A phenylalanine juts from a helix in the middle of this site, a greasy ring with hydrophobic neighbours and charged residues farther out. It belongs to our target, a polymerase nucleotidyl transferase domain-containing protein from Methylobacteriaceae.

Target sequence: MRTISASETLVDRKILDAAGIFLKRLDGRYPVRAGILFGSRARASHNTDSDADLAVVLSGALGDRRSASRDMAGLAFDVLMETGVLVDPLPLWEDELERRVAFSNPALIDAIWRDGVRL

Starting minibinder, 93 residues: MEKKILKFKFSLEQIIILRNLFEKFADVNDEIKENEGGEIEFFDDQGIVEMPEEVVEEMLKYVKNIINEEIENAPSPRARLLIKIILKKMEKQ

Structure prediction before any mutation:
Amino acid sequence: MRTISASETLVDRKILDAAGIFLKRLDGRYPVRAGILFGSRARASHNTDSDADLAVVLSGALGDRRSASRDMAGLAFDVLMETGVLVDPLPLWEDELERRVAFSNPALIDAIWRDGVRL
Amino acid sequence: MEKKILKFKFSLEQIIILRNLFEKFADVNDEIKENEGGEIEFFDDQGIVEMPEEVVEEMLKYVKNIINEEIENAPSPRARLLIKIILKKMEKQ
């Protein structure tokens, strides 16, 4: 997994700005520890139709992923309307990312560690 | 009154947008929030989304309002374009 620095960017600035807006607005509502960009934007990949696949890493005990997904979907729509960038958020708890608790799609966790860009 | 289910075929990008749009729409429509809050399945392997006709009718009204360039918070040009494509598909039914 790579980390974006202020002096280095492999990701389109417009994508970074939109993800930043999304994460900043979400942080007051959820215990956000990090955003990790994955999917086609994190690599030269085919298979996604969003501009930014964004793992939203949450601290604390595993919560209700369905509720978190719905809240994040609404916010993602606001970001699309404002910026024109389609953010596709995935709520992901630290315990799942660190493999202390099983995630329903373990191959996705593998892909995040392999290709993800921490924002 | 009989409930009719409409079927639509969307690309993955369109499904993501539609799902996000639905969540905003449901926030402002108490009747839908109370009755449909989670029953619509957006991520079907075949790209098929099924929605009750009355939900589609209310979403069309909502979408037409938010893509209107004359409202105060008009969407970005790209968002308006993407949403208009979804609107046209829903109107064809």
């Amino acid at each position: 997994m790579r980390t974006i620095s202020a002096s280095e960017t492999l990701v389109d600035r417009k994508i970074l700005d939109a993800a930043g807006i999304f994460l900043k607005r979400l942080d007051g509502r959820y215990p956000v520890r990090a955003g990790i960009l994955f999917g086609s934007r994190a690599r030269a990949s085919h298979n996604t139709d969003s501009d930014a696949d964004l793992a939203v890493v949450l601290s604390g005990a595993l919560g209700d992923r369905r509720s978190a997904s719905r809240d994040m979907a609404g916010l993602a729509f606001d970001v699309l309307m404002e910026t024109g960038v389609l953010v596709d958020p995935l709520p992901l708890w630290e315990d799942e990312l660190e493999r202390r608790v099983a995630f329903s799609n373990p191959a996705l966790i593998d892909a995040i560690w392999r290709d993800g860009v921490r924002l | 009154m009989e409930k009719k289910i409409l079927k639509f075929k969307f690309s993955l990008e369109q499904i993501i947008i539609l799902r996000n749009l639905f969540e905003k729409f449901a926030d402002v429509n108490d009747e839908i929030k109370e009755n449909e809050g989670g029953e619509i399945e957006f991520f079907d392997d075949q790209g098929i989304v099924e929605m009750p006709e009355e939900v589609v009718e209310e979403m069309l009204k909502y979408v037409k309002n938010i893509i209107n360039e004359e409202i105060e918070n008009a969407p970005s040009p790209r968002a308006r374009l993407l949403i208009k494509i979804i609107l046209k598909k829903m109107e064809k039914q």

Nothing here is measured in an experiment; both the structures and the binding effects are computational predictions.

The binder lays its first helix across that ring, target F77, and nearby target L80 and L86, while its fourth helix and the preceding loop meet target M81, G84 and D51. Every mutation is made in the binder, on the best design so far, which we call the template.

## Design 1

Which way does affinity shift with L to P at position 12, R to V at 19 and E to S at 23?

Prediction: Downward; affinity likely drops, and the template stays.

Binder L12 rests against target D49, a contact proline gives up. Binder S23 trades packing against target R70 for hydrogen bonds to the backbone of target R70 and G74, while position 19 only grazes the target either way. All three new residues favor helices less, which may unsettle the first helix.

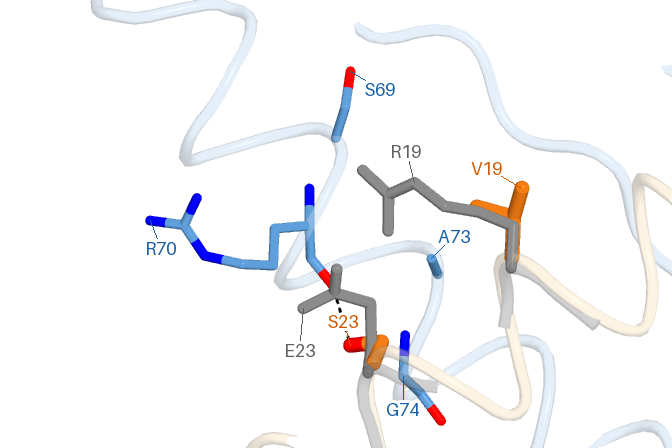
E to S at 23 and R to V at 19, with old side chains gray, new ones orange, and target S69, R70, A73 and G74 blue. In every panel, a dashed line is a polar contact in that particular model; the discussion ignores those that don't recur across predictions.

## Design 2

Could R to K at position 19, N to I at 20 and R to L at 78 cost the binder some grip?

Prediction: Yes, the modelled grip loosens greatly.

No reliable bound arrangement emerges, so we reason from the template. There, binder R78 forms a salt bridge with target D51 and a hydrogen bond to the backbone of target G84. Leucine's side chain can make neither, and branched I20 may also fit poorly against target A73 and F77.

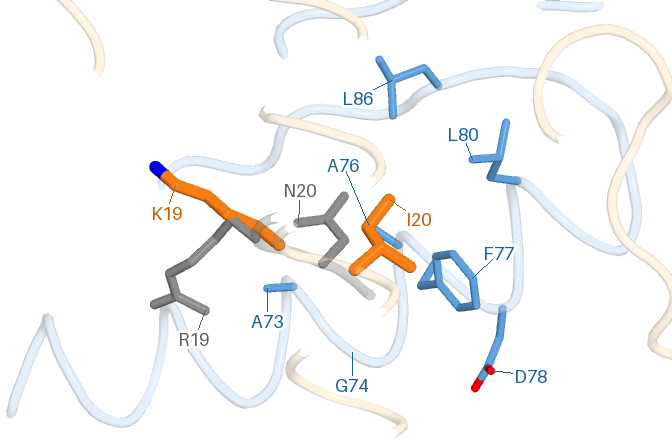
N to I at 20 and R to K at 19, overlaid on the template's pose near target A73 and F77.

## Design 3

Does combining L to K at position 12, P to Y at 75 and R to L at 78 reduce binding?

Prediction: Yes, it sharply reduces predicted binding.

The binder cannot be placed with confidence. Losing the bonds of binder R78 is again a suspect, but the residues touching target D49 and M81, binder L12 and P75, change too.

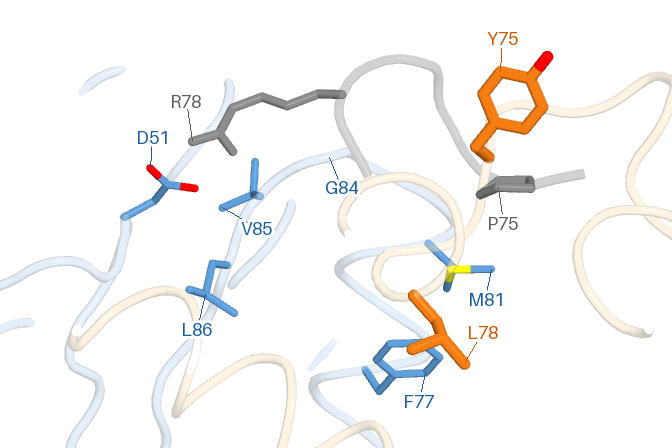
R to L at 78 and P to Y at 75, overlaid on the template's pose near target D51, M81 and G84.

## Design 4

Would a design with N to Q at position 20, G to D at 38 and L to N at 81 outcompete the template?

Prediction: Yes, plausibly it would, and it becomes the template, carrying all three mutations forward.

One carbon longer than asparagine, binder Q20 keeps target A73 and F77, adds A76, and hydrogen bonds to the target backbone at F77 and V87. Binder D38 forms a salt bridge with target R66 where glycine made no lasting contact, and position 81 stays off the interface. The new polar bonds probably outweigh losses elsewhere, including binder S76's backbone bond to target M81, though no mutation can be credited alone.

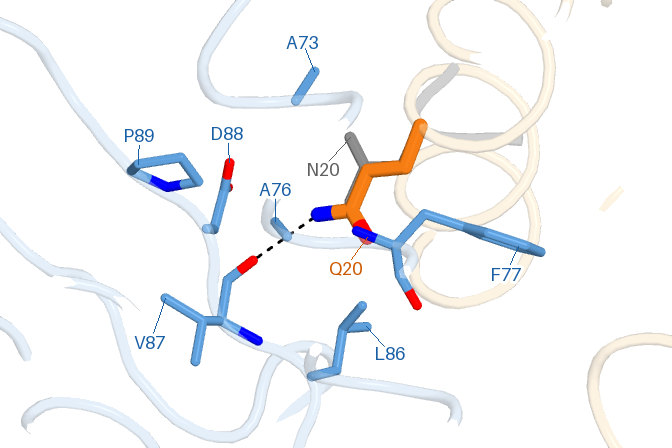
N to Q at 20, with target A73, A76, F77 and V87.

## Design 5

How would you describe the impact on binding of E to F at position 13, D to Q at 38 and E to V at 70?

Prediction: Strongly negative, most likely.

No dependable complex is found. Removing binder E70 should ease repulsion from target D78, but neutral Q38 cannot keep the salt bridge to target R66, and the ring of binder F13 may be ill suited to target D49.

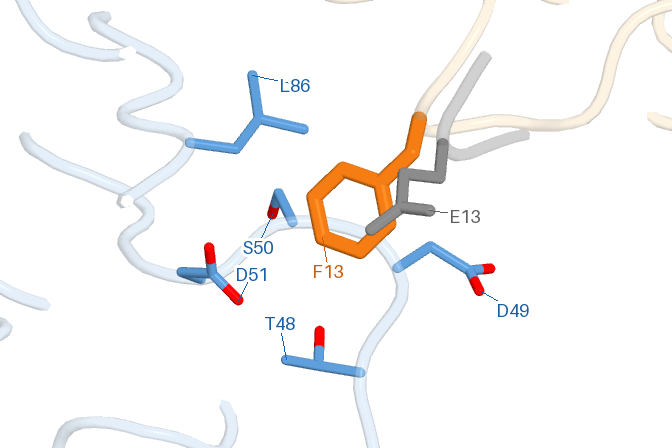
E to F at 13, overlaid on the template's pose near target D49, S50 and L86.

## Design 6

In which direction does affinity move with L to R at position 12, I to T at 16, P to N at 75 and S to Y at 76?

Prediction: Downward; affinity likely drops a long way.

Binder R12 gains salt bridges to target D51 and D53, and Y76 gains contacts along target E82 to G84. Yet binder R78 switches from target D51 to D49, binder I17 leaves target L80, and position 75 loses its contact. Binder T16 also offers target L86 less hydrophobic surface. New contacts at the rim apparently cannot pay for disturbing established ones.

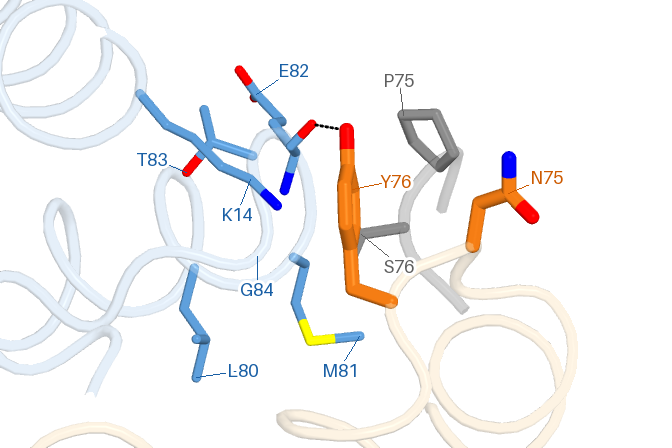
S to Y at 76 and P to N at 75, with target M81, E82, T83 and G84.

## Design 7

Could L to A at position 12, L to F at 21, R to H at 78 and A to V at 79 weaken the binder's grip?

Prediction: Yes, the grip is expected to loosen.

The larger binder residues F21 and V79 still meet target F77 and L80, respectively. However, binder A12 loses target D49, and H78 leans on that aspartate without arginine's bonds to target D51 and G84. Those losses may explain the decline.

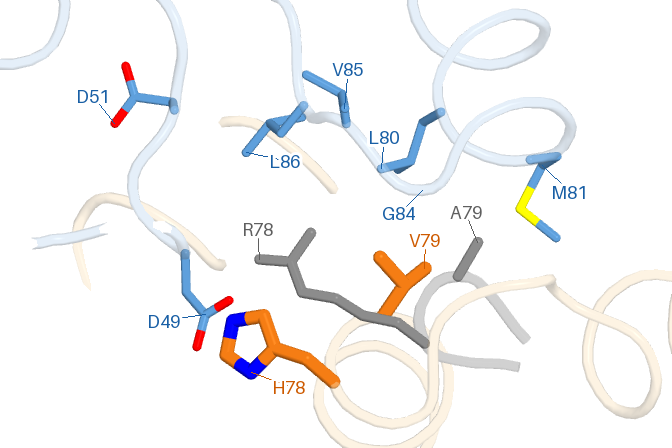
A to V at 79 and R to H at 78, with target D49, D51, L80 and G84.

## Design 8

Do I to E at position 16, Q to N at 20 and A to G at 79 reduce binding?

Prediction: Yes, computed binding falls steeply.

The binder's placement is uncertain. Binder E16 would press a charge against hydrophobic target L86, N20 probably falls short of glutamine's backbone partners, and G79 has no side chain to offer target L80.

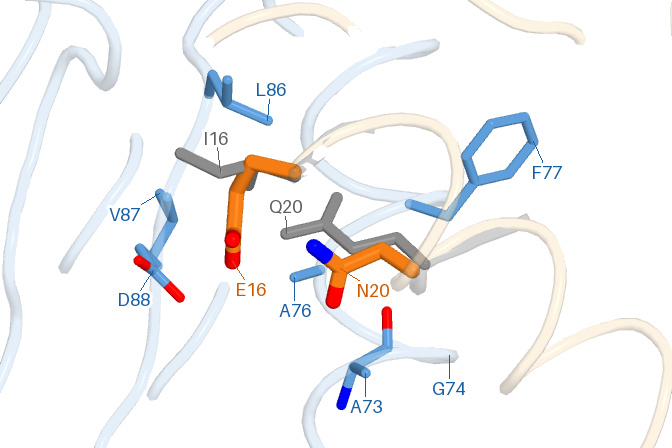
Q to N at 20 and I to E at 16, overlaid on the template's pose near target F77, L86, V87 and D88.

## Design 9

With E to K at position 13, E to P at 23, K to M at 33 and R to F at 78, would the binder outcompete the template?

Prediction: No, plausibly it would lose badly.

There is no trustworthy pose to inspect. Binder P23 could distort the first helix where glutamate meets target R70 and A73, and binder F78 cannot form the salt bridge to target D51. The effect of reversing the charge at 13 cannot be separated out.

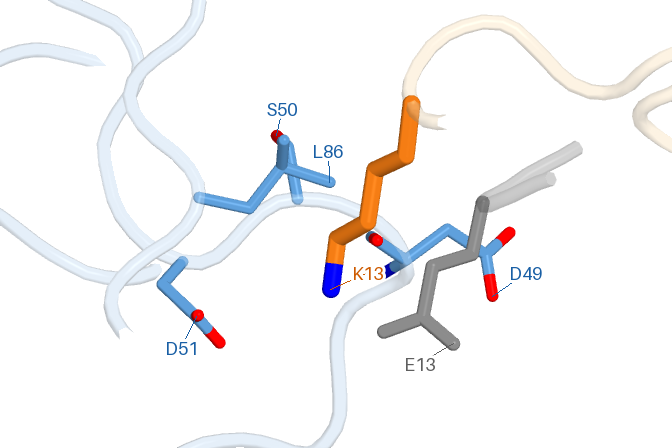
E to K at 13, overlaid on the template's pose near target D49 and D51.

## Design 10

What is the impact on binding of I to A at position 16, L to D at 21, A to V at 26 and A to K at 74?

Prediction: Very negative, most likely.

No convincing complex forms. In the template, binder I16, L21 and A74 cover target L86, F77 and M81, respectively. Shrinking the first and charging the other two probably spoils this hydrophobic patch, since burying a charge means stripping away its water.

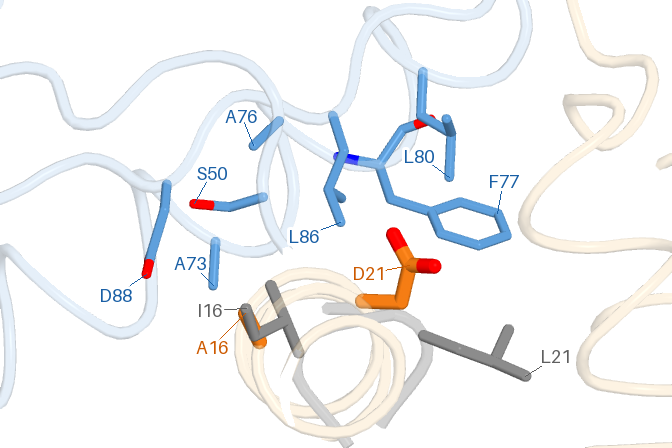
I to A at 16 and L to D at 21, overlaid on the template's pose near target F77, L80 and L86.

## Design 11

Can you predict how affinity shifts with K to W at position 24, K to D at 33, E to L at 70 and R to V at 78?

Prediction: Downward; affinity likely plunges.

Binder W24 still touches target F77 but replaces the salt bridge to target D78 with a hydrogen bond. Binder V78 loses target D51 and merely brushes G84. The whole binder shifts, and its Q20 loses the bond to target F77's backbone, suggesting that the charge pairs help hold it in register.

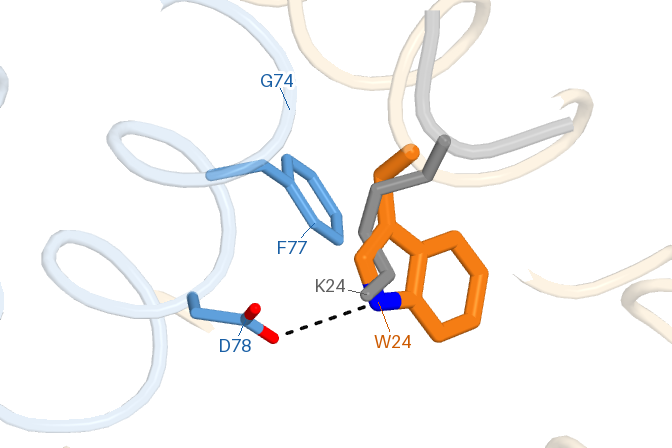
K to W at 24, with target G74, F77 and D78.

## Design 12

Could Q to P at position 20, K to D at 33 and D to Q at 38 cost the binder some of its hold?

Prediction: Yes, the modelled hold loosens severely.

No pose is reliable. Proline lacks the amide that links binder Q20 to the target backbone, and it may kink the helix. Binder Q38 also gives up the charge that pairs with target R66.

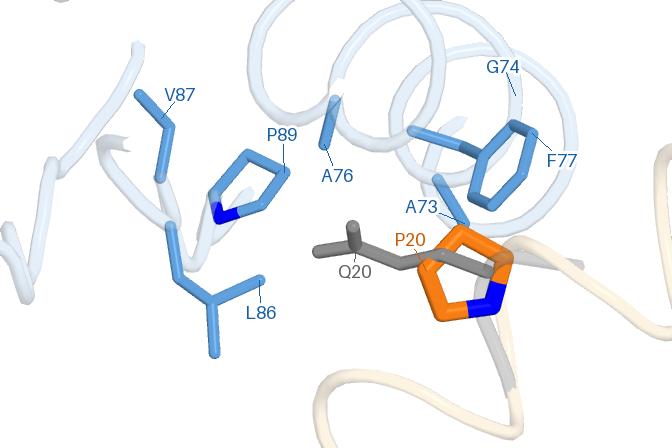
Q to P at 20, with target A73, A76, F77 and V87.

## Design 13

Is binding reduced by I to R at position 17, E to F at 23, K to R at 33 and I to V at 83?

Prediction: Yes, a large reduction is expected.

Binder positions 17, 23 and 83 keep their packing partners, so the contacts explain this only partly. Binder R17 may pay for bringing a charge beside target L80 and L86, and binder Q20 loses its bond to the backbone of target F77.

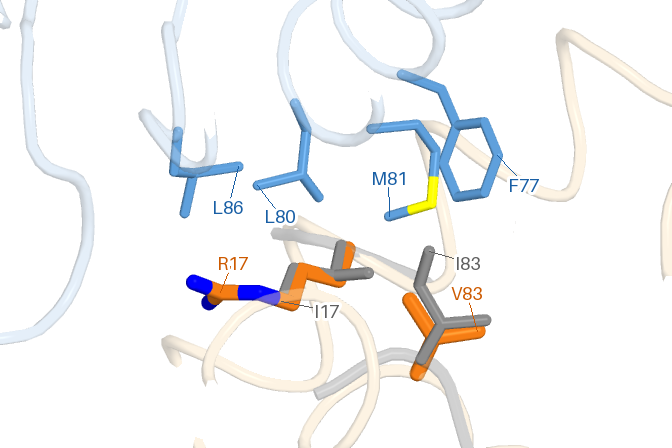
I to R at 17 and I to V at 83, with target F77, L80, M81 and L86.

## Design 14

Would E to F at position 36, G to K at 37 and R to K at 78 let the binder outcompete the template?

Prediction: No, plausibly it would lose.

Binder K78 keeps the positive charge but bonds to target D49 and S50 instead of D51 and G84, hinting that arginine's reach and forked tip matter. Binder position 36 also loses its backbone hydrogen bond with target R66, which may contribute.

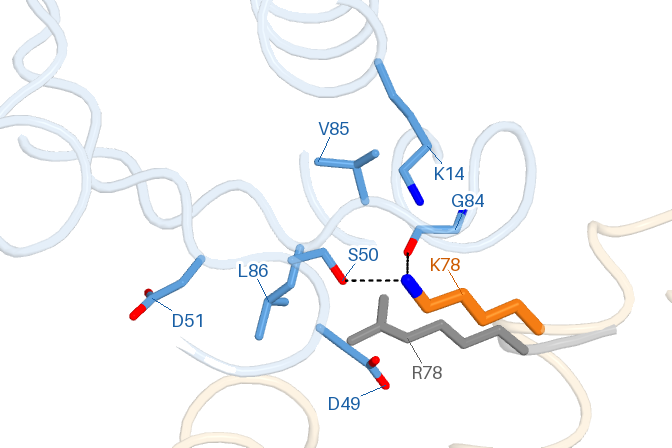
R to K at 78, with target D49, S50, D51 and G84.

## Design 15

How would you judge the impact on binding of K to R at position 7, E to Q at 23, E to P at 72 and S to A at 76?

Prediction: Positive, most likely, and all four mutations enter the template.

Where serine only skims the target, binder A76 restores the backbone-to-backbone hydrogen bond with target M81. Binder P75 regains target M81, and binder I66 regains target F77. Binder Q23 stays against target R70 without the salt bridge. Positions 7 and 72 make no lasting contact, though proline may stiffen the loop. A better seated loop is a reasonable explanation, but we cannot assign it to one mutation.

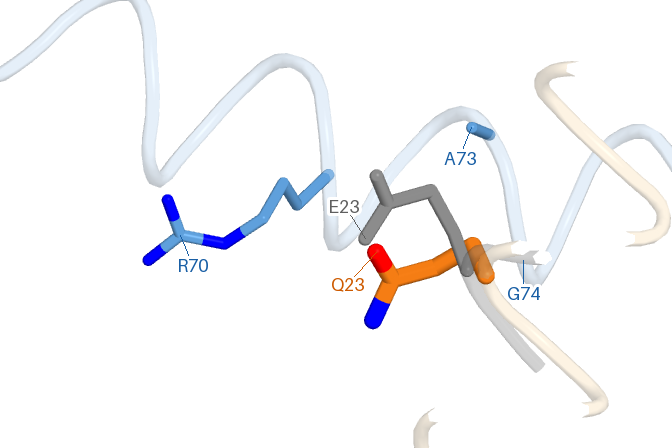
E to Q at 23, with target R70, A73 and G74.

## Design 16

Which way does affinity go with Q to R at position 23, K to T at 24 and A to T at 76?

Prediction: Downward; affinity likely falls by a wide margin.

Binder T76 keeps the backbone bond to target M81 and adds contact with T83 and G84. But binder T24 loses the salt bridge to target D78, binder R23 brings a like charge beside target R70, and binder Q20 loses its bond to target F77. Together these probably outweigh the extra packing.

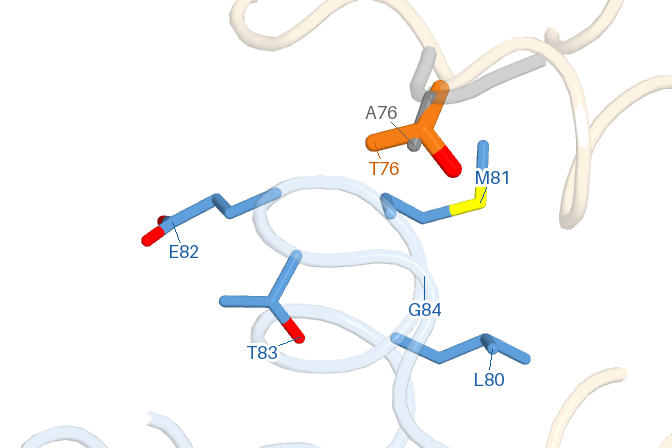
A to T at 76, with target M81, T83 and G84.

## What the target wants

Design 15, which also carries the mutations of design 4, is the best overall and is predicted to bind far better than the start.

Final sequence: MEKKILRFKFSLEQIIILRQLFQKFADVNDEIKENEGDEIEFFDDQGIVEMPEEVVEEMLKYVKNIINEEIPNAPAPRARNLIKIILKKMEKQ

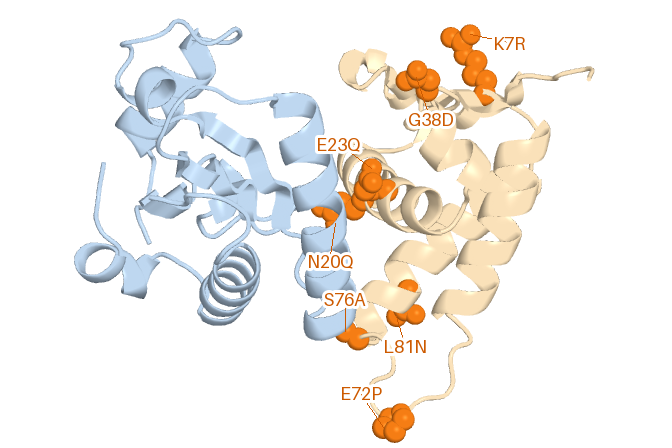
The whole final complex, with the target pale blue, the binder pale orange, and side chains that differ from the start as orange spheres.

Because mutations always come in groups here, the preferences at single positions are inferences. The predictions favor a hydrophobic centre, with binder I16 and I17 on target L86, binder L21, I66 and I83 on target F77, and binder A79 on target L80 and M81. Within it, they favor glutamine at binder position 20, long enough to reach the target backbone.

Around the centre, they favor matched charges: binder R78 with target D51, binder K24 with target D78, and binder E36 and D38 with target R66. Neutral Q23 suffices beside target R70, and the binder loop carrying P75 and small A76 sits well against target M81.

They disfavor prolines in the first helix, new charges or smaller side chains in the hydrophobic centre, and replacing binder R78, even with lysine. Extra contacts at the rim are not predicted to make up for losing these anchors.